Scientist: The target is anaerobic ribonucleoside-triphosphate reductase-activating protein: MNYASIRKMDISNGEGLGIALFVQGCPIHCKGCFNSSTWDPKGGKPFKSGDMLDLLFFADEPGIKRFSILGGEPLAEYNVEKIAEIIKCFRRHYGNEIKIWLYTGYTYENIMKKRLFSRDKEINKLRRSVIKNVDILVDGQYMEQLKDMNLKYRGSSNQRIIDVKKSTPRKVIKYIN

The starting minibinder is: MTKEQKEVLEKLRQAYKGPINTPEAKREVNELISKFIDLLFEEARKLKKKNPKITYEELFKQAKDILEKMLKKIEEENQ

Colleague: All structures and binding effects here are computed estimates, untested by experiment.

Scientist: Suppose the binder carries K26R+Y56K+F60R. Is it predicted to bind more poorly?

Colleague: No, far better, so this mutant becomes the parent. On the binder's third helix, K56 forms a salt bridge with target D60, where tyrosine offered a hydrogen bond. Binder R60 keeps phenylalanine's contacts with target D54 and F57, reaches F58 and pairs with D54's charge. R26 makes no steady contact. Placing positive charges beside these aspartates probably helps, though no swap is isolated.

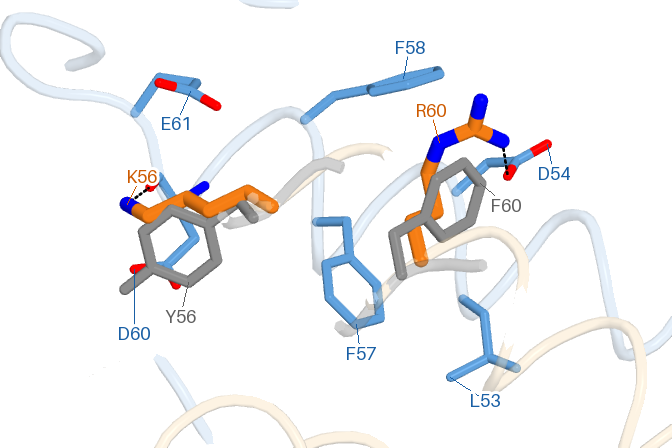
Binder swaps F60R and Y56K near target D54, F57, F58 and D60, with old side chains gray, new ones orange and target residues blue. Throughout, dashed lines are the polar contacts of just the one model drawn; a bond that most other predictions lack is treated as absent in the text.

Scientist: Is predicted binding preserved, improved or reduced following R45E+A63M?

Colleague: Reduced. On the binder's second helix, position 45 loses its salt bridge to target D60, which glutamate would tend to repel. Binder M63 touches target L53 as well as F57, but that and some new contacts elsewhere apparently fail to compensate.

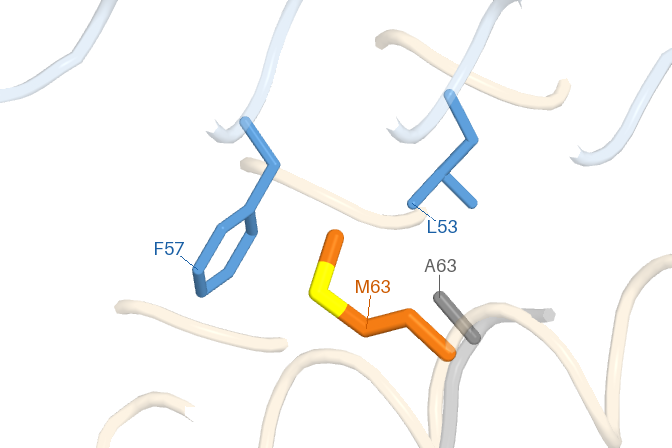
Binder swap A63M beside target L53 and F57.

Scientist: Does D38L+F41Q bind more tightly or more loosely than the parent in the models?

Colleague: Far more loosely, with no reliable placement on the target. In the parent, binder D38 makes a salt bridge to target R92 and a hydrogen bond to H93, while binder F41 nestles among target L56, F57, D60, H93 and Y94. Leucine cannot make those polar bonds and glutamine lacks the ring, so either could be responsible.

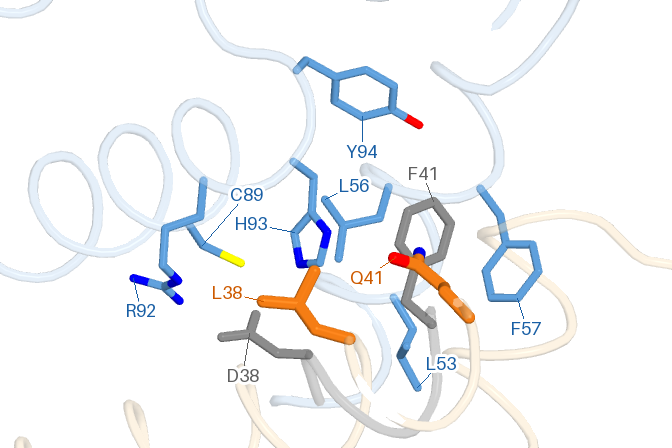
Binder swaps F41Q and D38L overlaid on the parent's pose, near target L56, F57, R92, H93 and Y94.

Scientist: Is E42R+L59M+R60Y expected to bind less or more avidly?

Colleague: Far less avidly, and its position is uncertain. The parent's E42 touches target H93, and its L59 touches F57. Tyrosine at binder position 60 gives up the salt bridge with target D54, a plausible cost, though the other swaps may contribute.

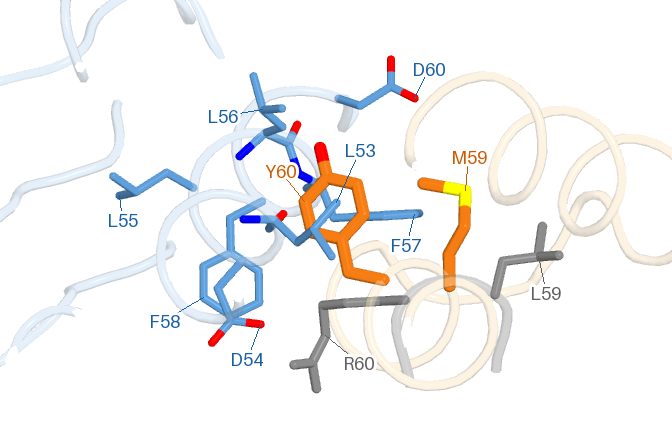
Binder swaps R60Y and L59M overlaid on the parent's pose, near target D54, F57 and F58.

Scientist: What's the computed verdict on R45L+K64I?

Colleague: Strongly unfavourable. Binder L45 only grazes target D60. Binder I64 still meets target L53 but loses lysine's contact with G50 and its salt bridge to D54. Hydrocarbon side chains cannot pair with these aspartates, which likely explains the drop.

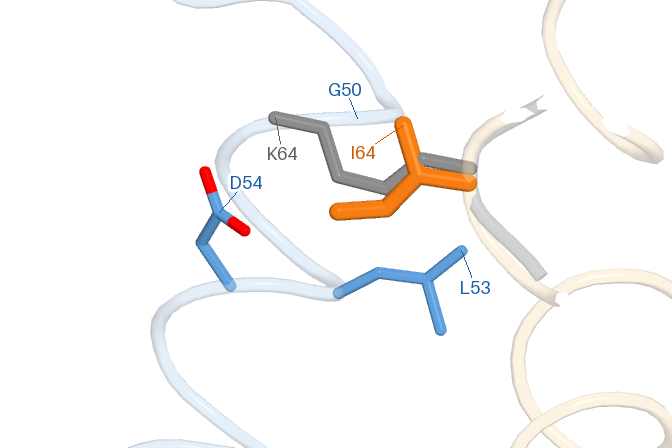
Binder swap K64I beside target G50, L53 and D54.

Scientist: Suppose I37N+R45H+K64R is present. Is that a poorer binder in the predictions?

Colleague: Yes, much poorer, with no dependable bound structure. The parent's I37 rests against target S49, M52 and L53, a largely nonpolar patch that asparagine probably suits badly. Histidine, usually uncharged, is also a doubtful replacement for binder R45 opposite target D60. Binder R64 keeps its charge, but its own effect is unknown.

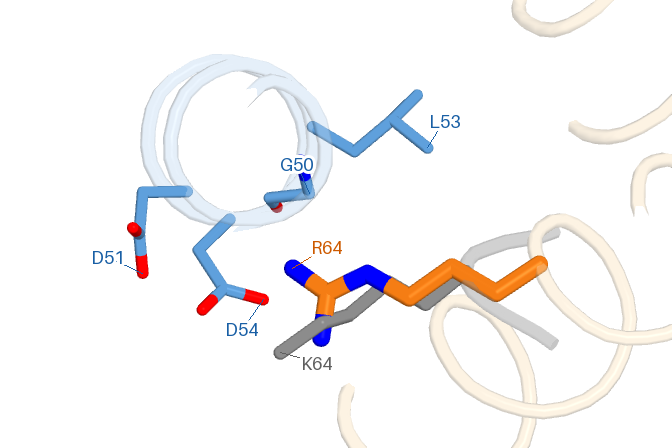
Binder swap K64R overlaid on the parent's pose, near target G50, L53 and D54.

Scientist: Does I37R+R45M+A63I preserve, improve or reduce modelled binding?

Colleague: It reduces it greatly, and the complex is unresolved. Binder R37 would bring charge to target M52 and L53, M45 cannot form the salt bridge with target D60, and I63 may crowd target F57 where alanine fits.

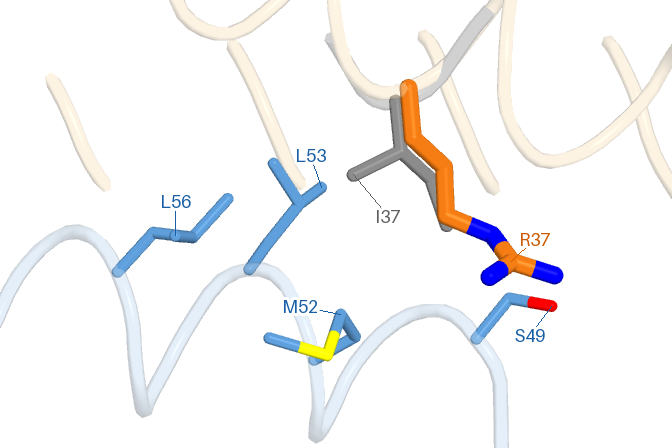
Binder swap I37R overlaid on the parent's pose, near target S49, M52 and L53.

Scientist: Is L59P+L67K predicted to hold the target more tightly or more loosely?

Colleague: Much more loosely, without a trustworthy docking position. Both leucines sit on the binder's third helix, L59 against target F57 and L67 against S49 and L53. Proline may disrupt that helix, while lysine puts a charge into a mostly hydrophobic contact.

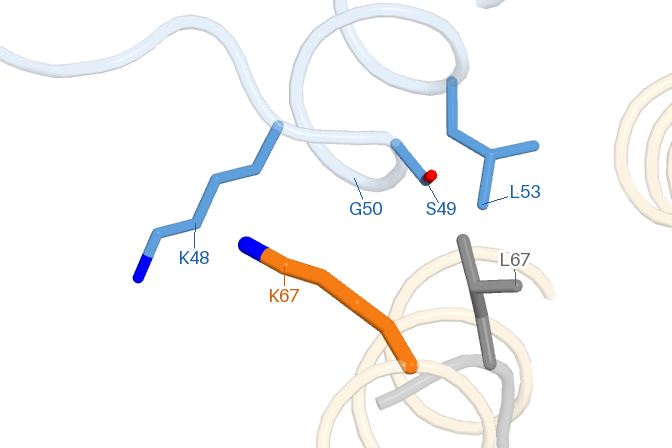
Binder swap L67K overlaid on the parent's pose, near target S49 and L53.

Scientist: Does N30K+R45K+K64H bind less or more avidly in the models?

Colleague: About equally avidly, so the parent stays. Binder K30 gains salt bridges with target E81 and E85, where asparagine hardly reached E85. Binder K45 only brushes target D60 and H93. Binder H64 trades the salt bridge for hydrogen bonds to target D54 and the G50 backbone. Gains and losses may cancel.

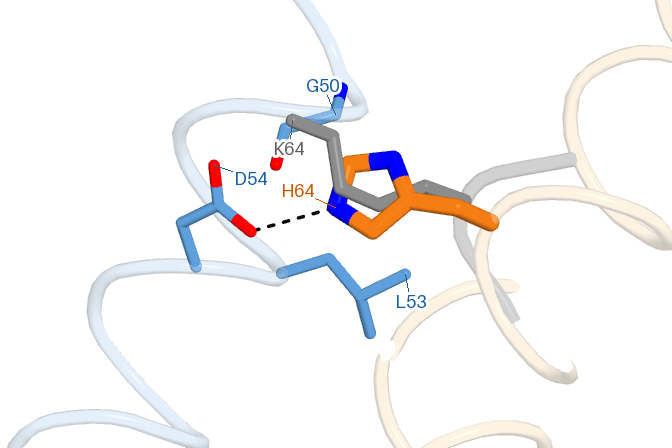
Binder swap K64H beside target G50, L53 and D54.

Scientist: What's the predicted verdict on V29I+K56R?

Colleague: Favourable: binding improves, and this mutant becomes the parent. Binder R56 keeps lysine's salt bridge and backbone hydrogen bond to target D60, and its broader tip now lies against D60 and the loop residue E61. Binder position 29 makes no steady target contact either way. Arginine is the likelier cause, although I29 could help indirectly.

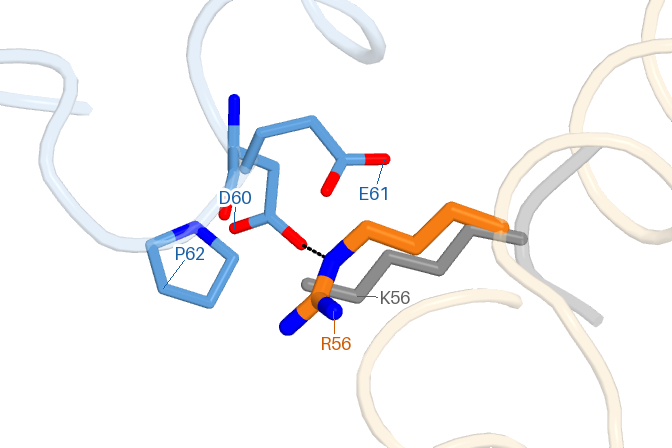
Binder swap K56R beside target D60, E61 and P62.

Scientist: Suppose we have L59F+R60K+K64Y. Is it expected to be a poorer binder?

Colleague: Yes, far poorer. Binder F59 loses leucine's contact with target F57. Binder K60 keeps the salt bridge to target D54 but no longer reaches F58, and binder A63 parts from target L53 and F57. Binder Y64 replaces lysine's salt bridge with the same hydrogen bonds histidine made in a neutral mutant, so I suspect the looser packing matters more.

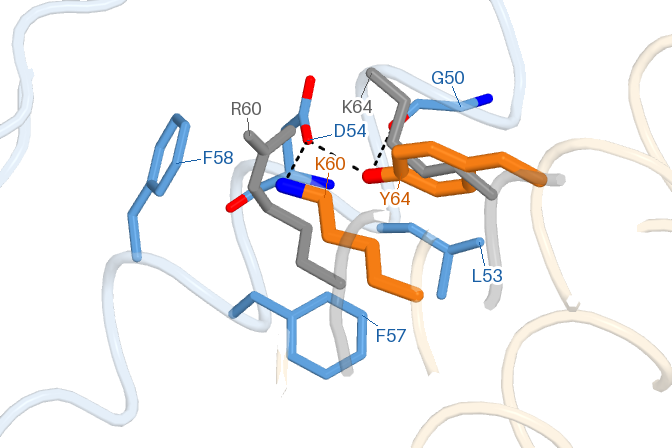
Binder swaps K64Y and R60K beside target G50, L53, D54, F57 and F58.

Scientist: Is computed binding preserved, improved or reduced with R45M+A63K+K64N?

Colleague: Sharply reduced, with no convincing complex. Binder M45 and N64 give up the charges that pair with target D60 and D54. Binder K63 would also put a long, charged side chain where alanine tucks against target L53 and F57. Any of these could hurt.

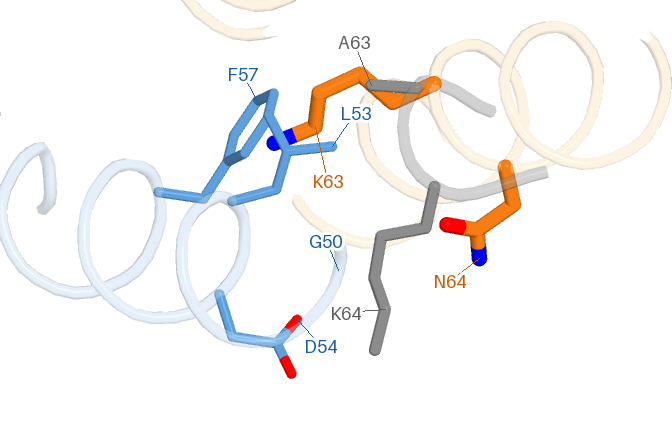
Binder swaps K64N and A63K overlaid on the parent's pose, near target L53, D54 and F57.

Scientist: Do the predictions have D38R+R56K+L67H binding more tightly or more loosely?

Colleague: Far more loosely. Binder R38 touches target C89 and R92, but the salt bridge with R92 becomes a meeting of like charges, probably a major cost. Binder K56 keeps its bonds to target D60 yet loses E61. Binder H67 gains a hydrogen bond to target S49 and lets go of L53.

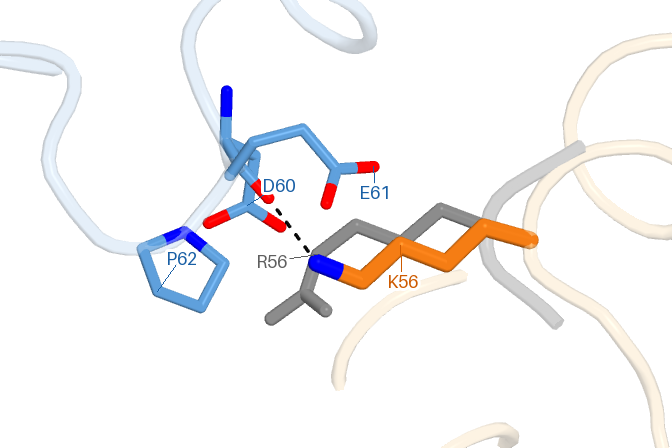
Binder swap R56K beside target D60, E61 and P62.

Scientist: Is I37L+F41W modelled as binding less or more avidly?

Colleague: Much less avidly. Binder L37 and W41 touch the same target residues as before, and tryptophan even adds a hydrogen bond to target H93, so their contacts don't explain it. Elsewhere, binder L40 and A63 lose target L53, and binder E42 loses H93. Perhaps the new shapes unsettle a close fit.

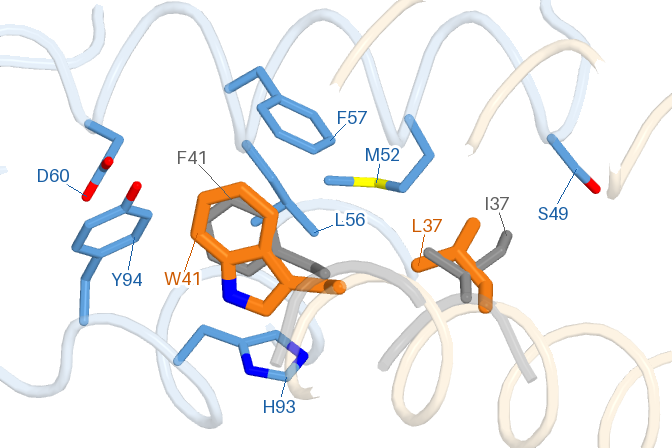
Binder swaps F41W and I37L near target M52, L56, F57, H93 and Y94.

Scientist: What's the modelled verdict on I33V+E42K?

Colleague: Neutral. Binding is about unchanged, and the parent stays. Binder position 33 only skims target S49 with either side chain, and K42 rests against target H93 as glutamate does. Binder N30 gains a hydrogen bond to target E85, without evident benefit.

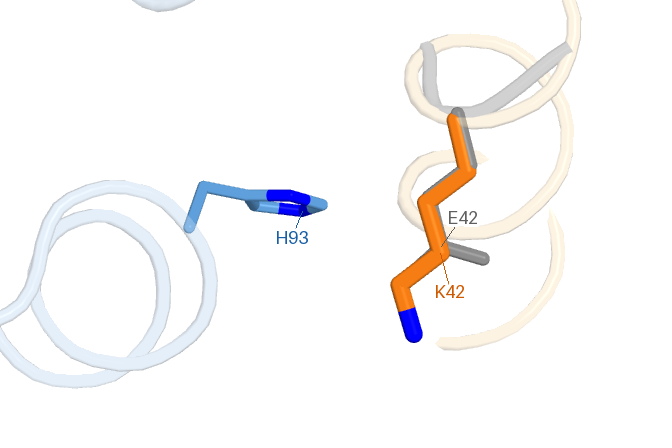
Binder swap E42K beside target H93.

Scientist: Which design comes out best?

Colleague: The one carrying K26R+V29I+Y56R+F60R, predicted to bind far better than the start, with a confidently modelled interface: MTKEQKEVLEKLRQAYKGPINTPEARREINELISKFIDLLFEEARKLKKKNPKITREELRKQAKDILEKMLKKIEEENQ

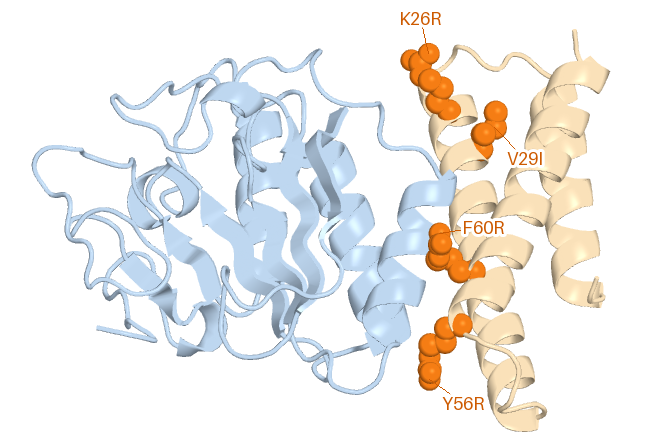
The whole final complex, with the target pale blue, the binder pale orange and side chains that differ from the start as orange spheres.

Scientist: What does this target want from a binder?

Colleague: The predictions favor a closely fitted hydrophobic centre bordered by complementary charges, although combined swaps leave individual contributions uncertain. Binder I37, L40, F41, A44, L59, A63 and L67 cover the target's helical surface around M52, L53, L56 and F57. Phenylalanine at 41, isoleucine at 37 and a small alanine at 63 appear to suit it.

Around that centre, the models favor arginines at binder positions 45 and 56 facing target D60, with binder R60 and K64 facing target D54. Binder S34 and D38 supply a hydrogen bond and a negative charge for target R92. Binder positions 33 and 42 seem more forgiving, and histidine at 64 is tolerated in one combination.

The predictions argue against charge or extra bulk in the centre, proline within the third helix, hydrophobic replacements for the residues that pair with the target's aspartates, and like charges opposite target D60 or R92.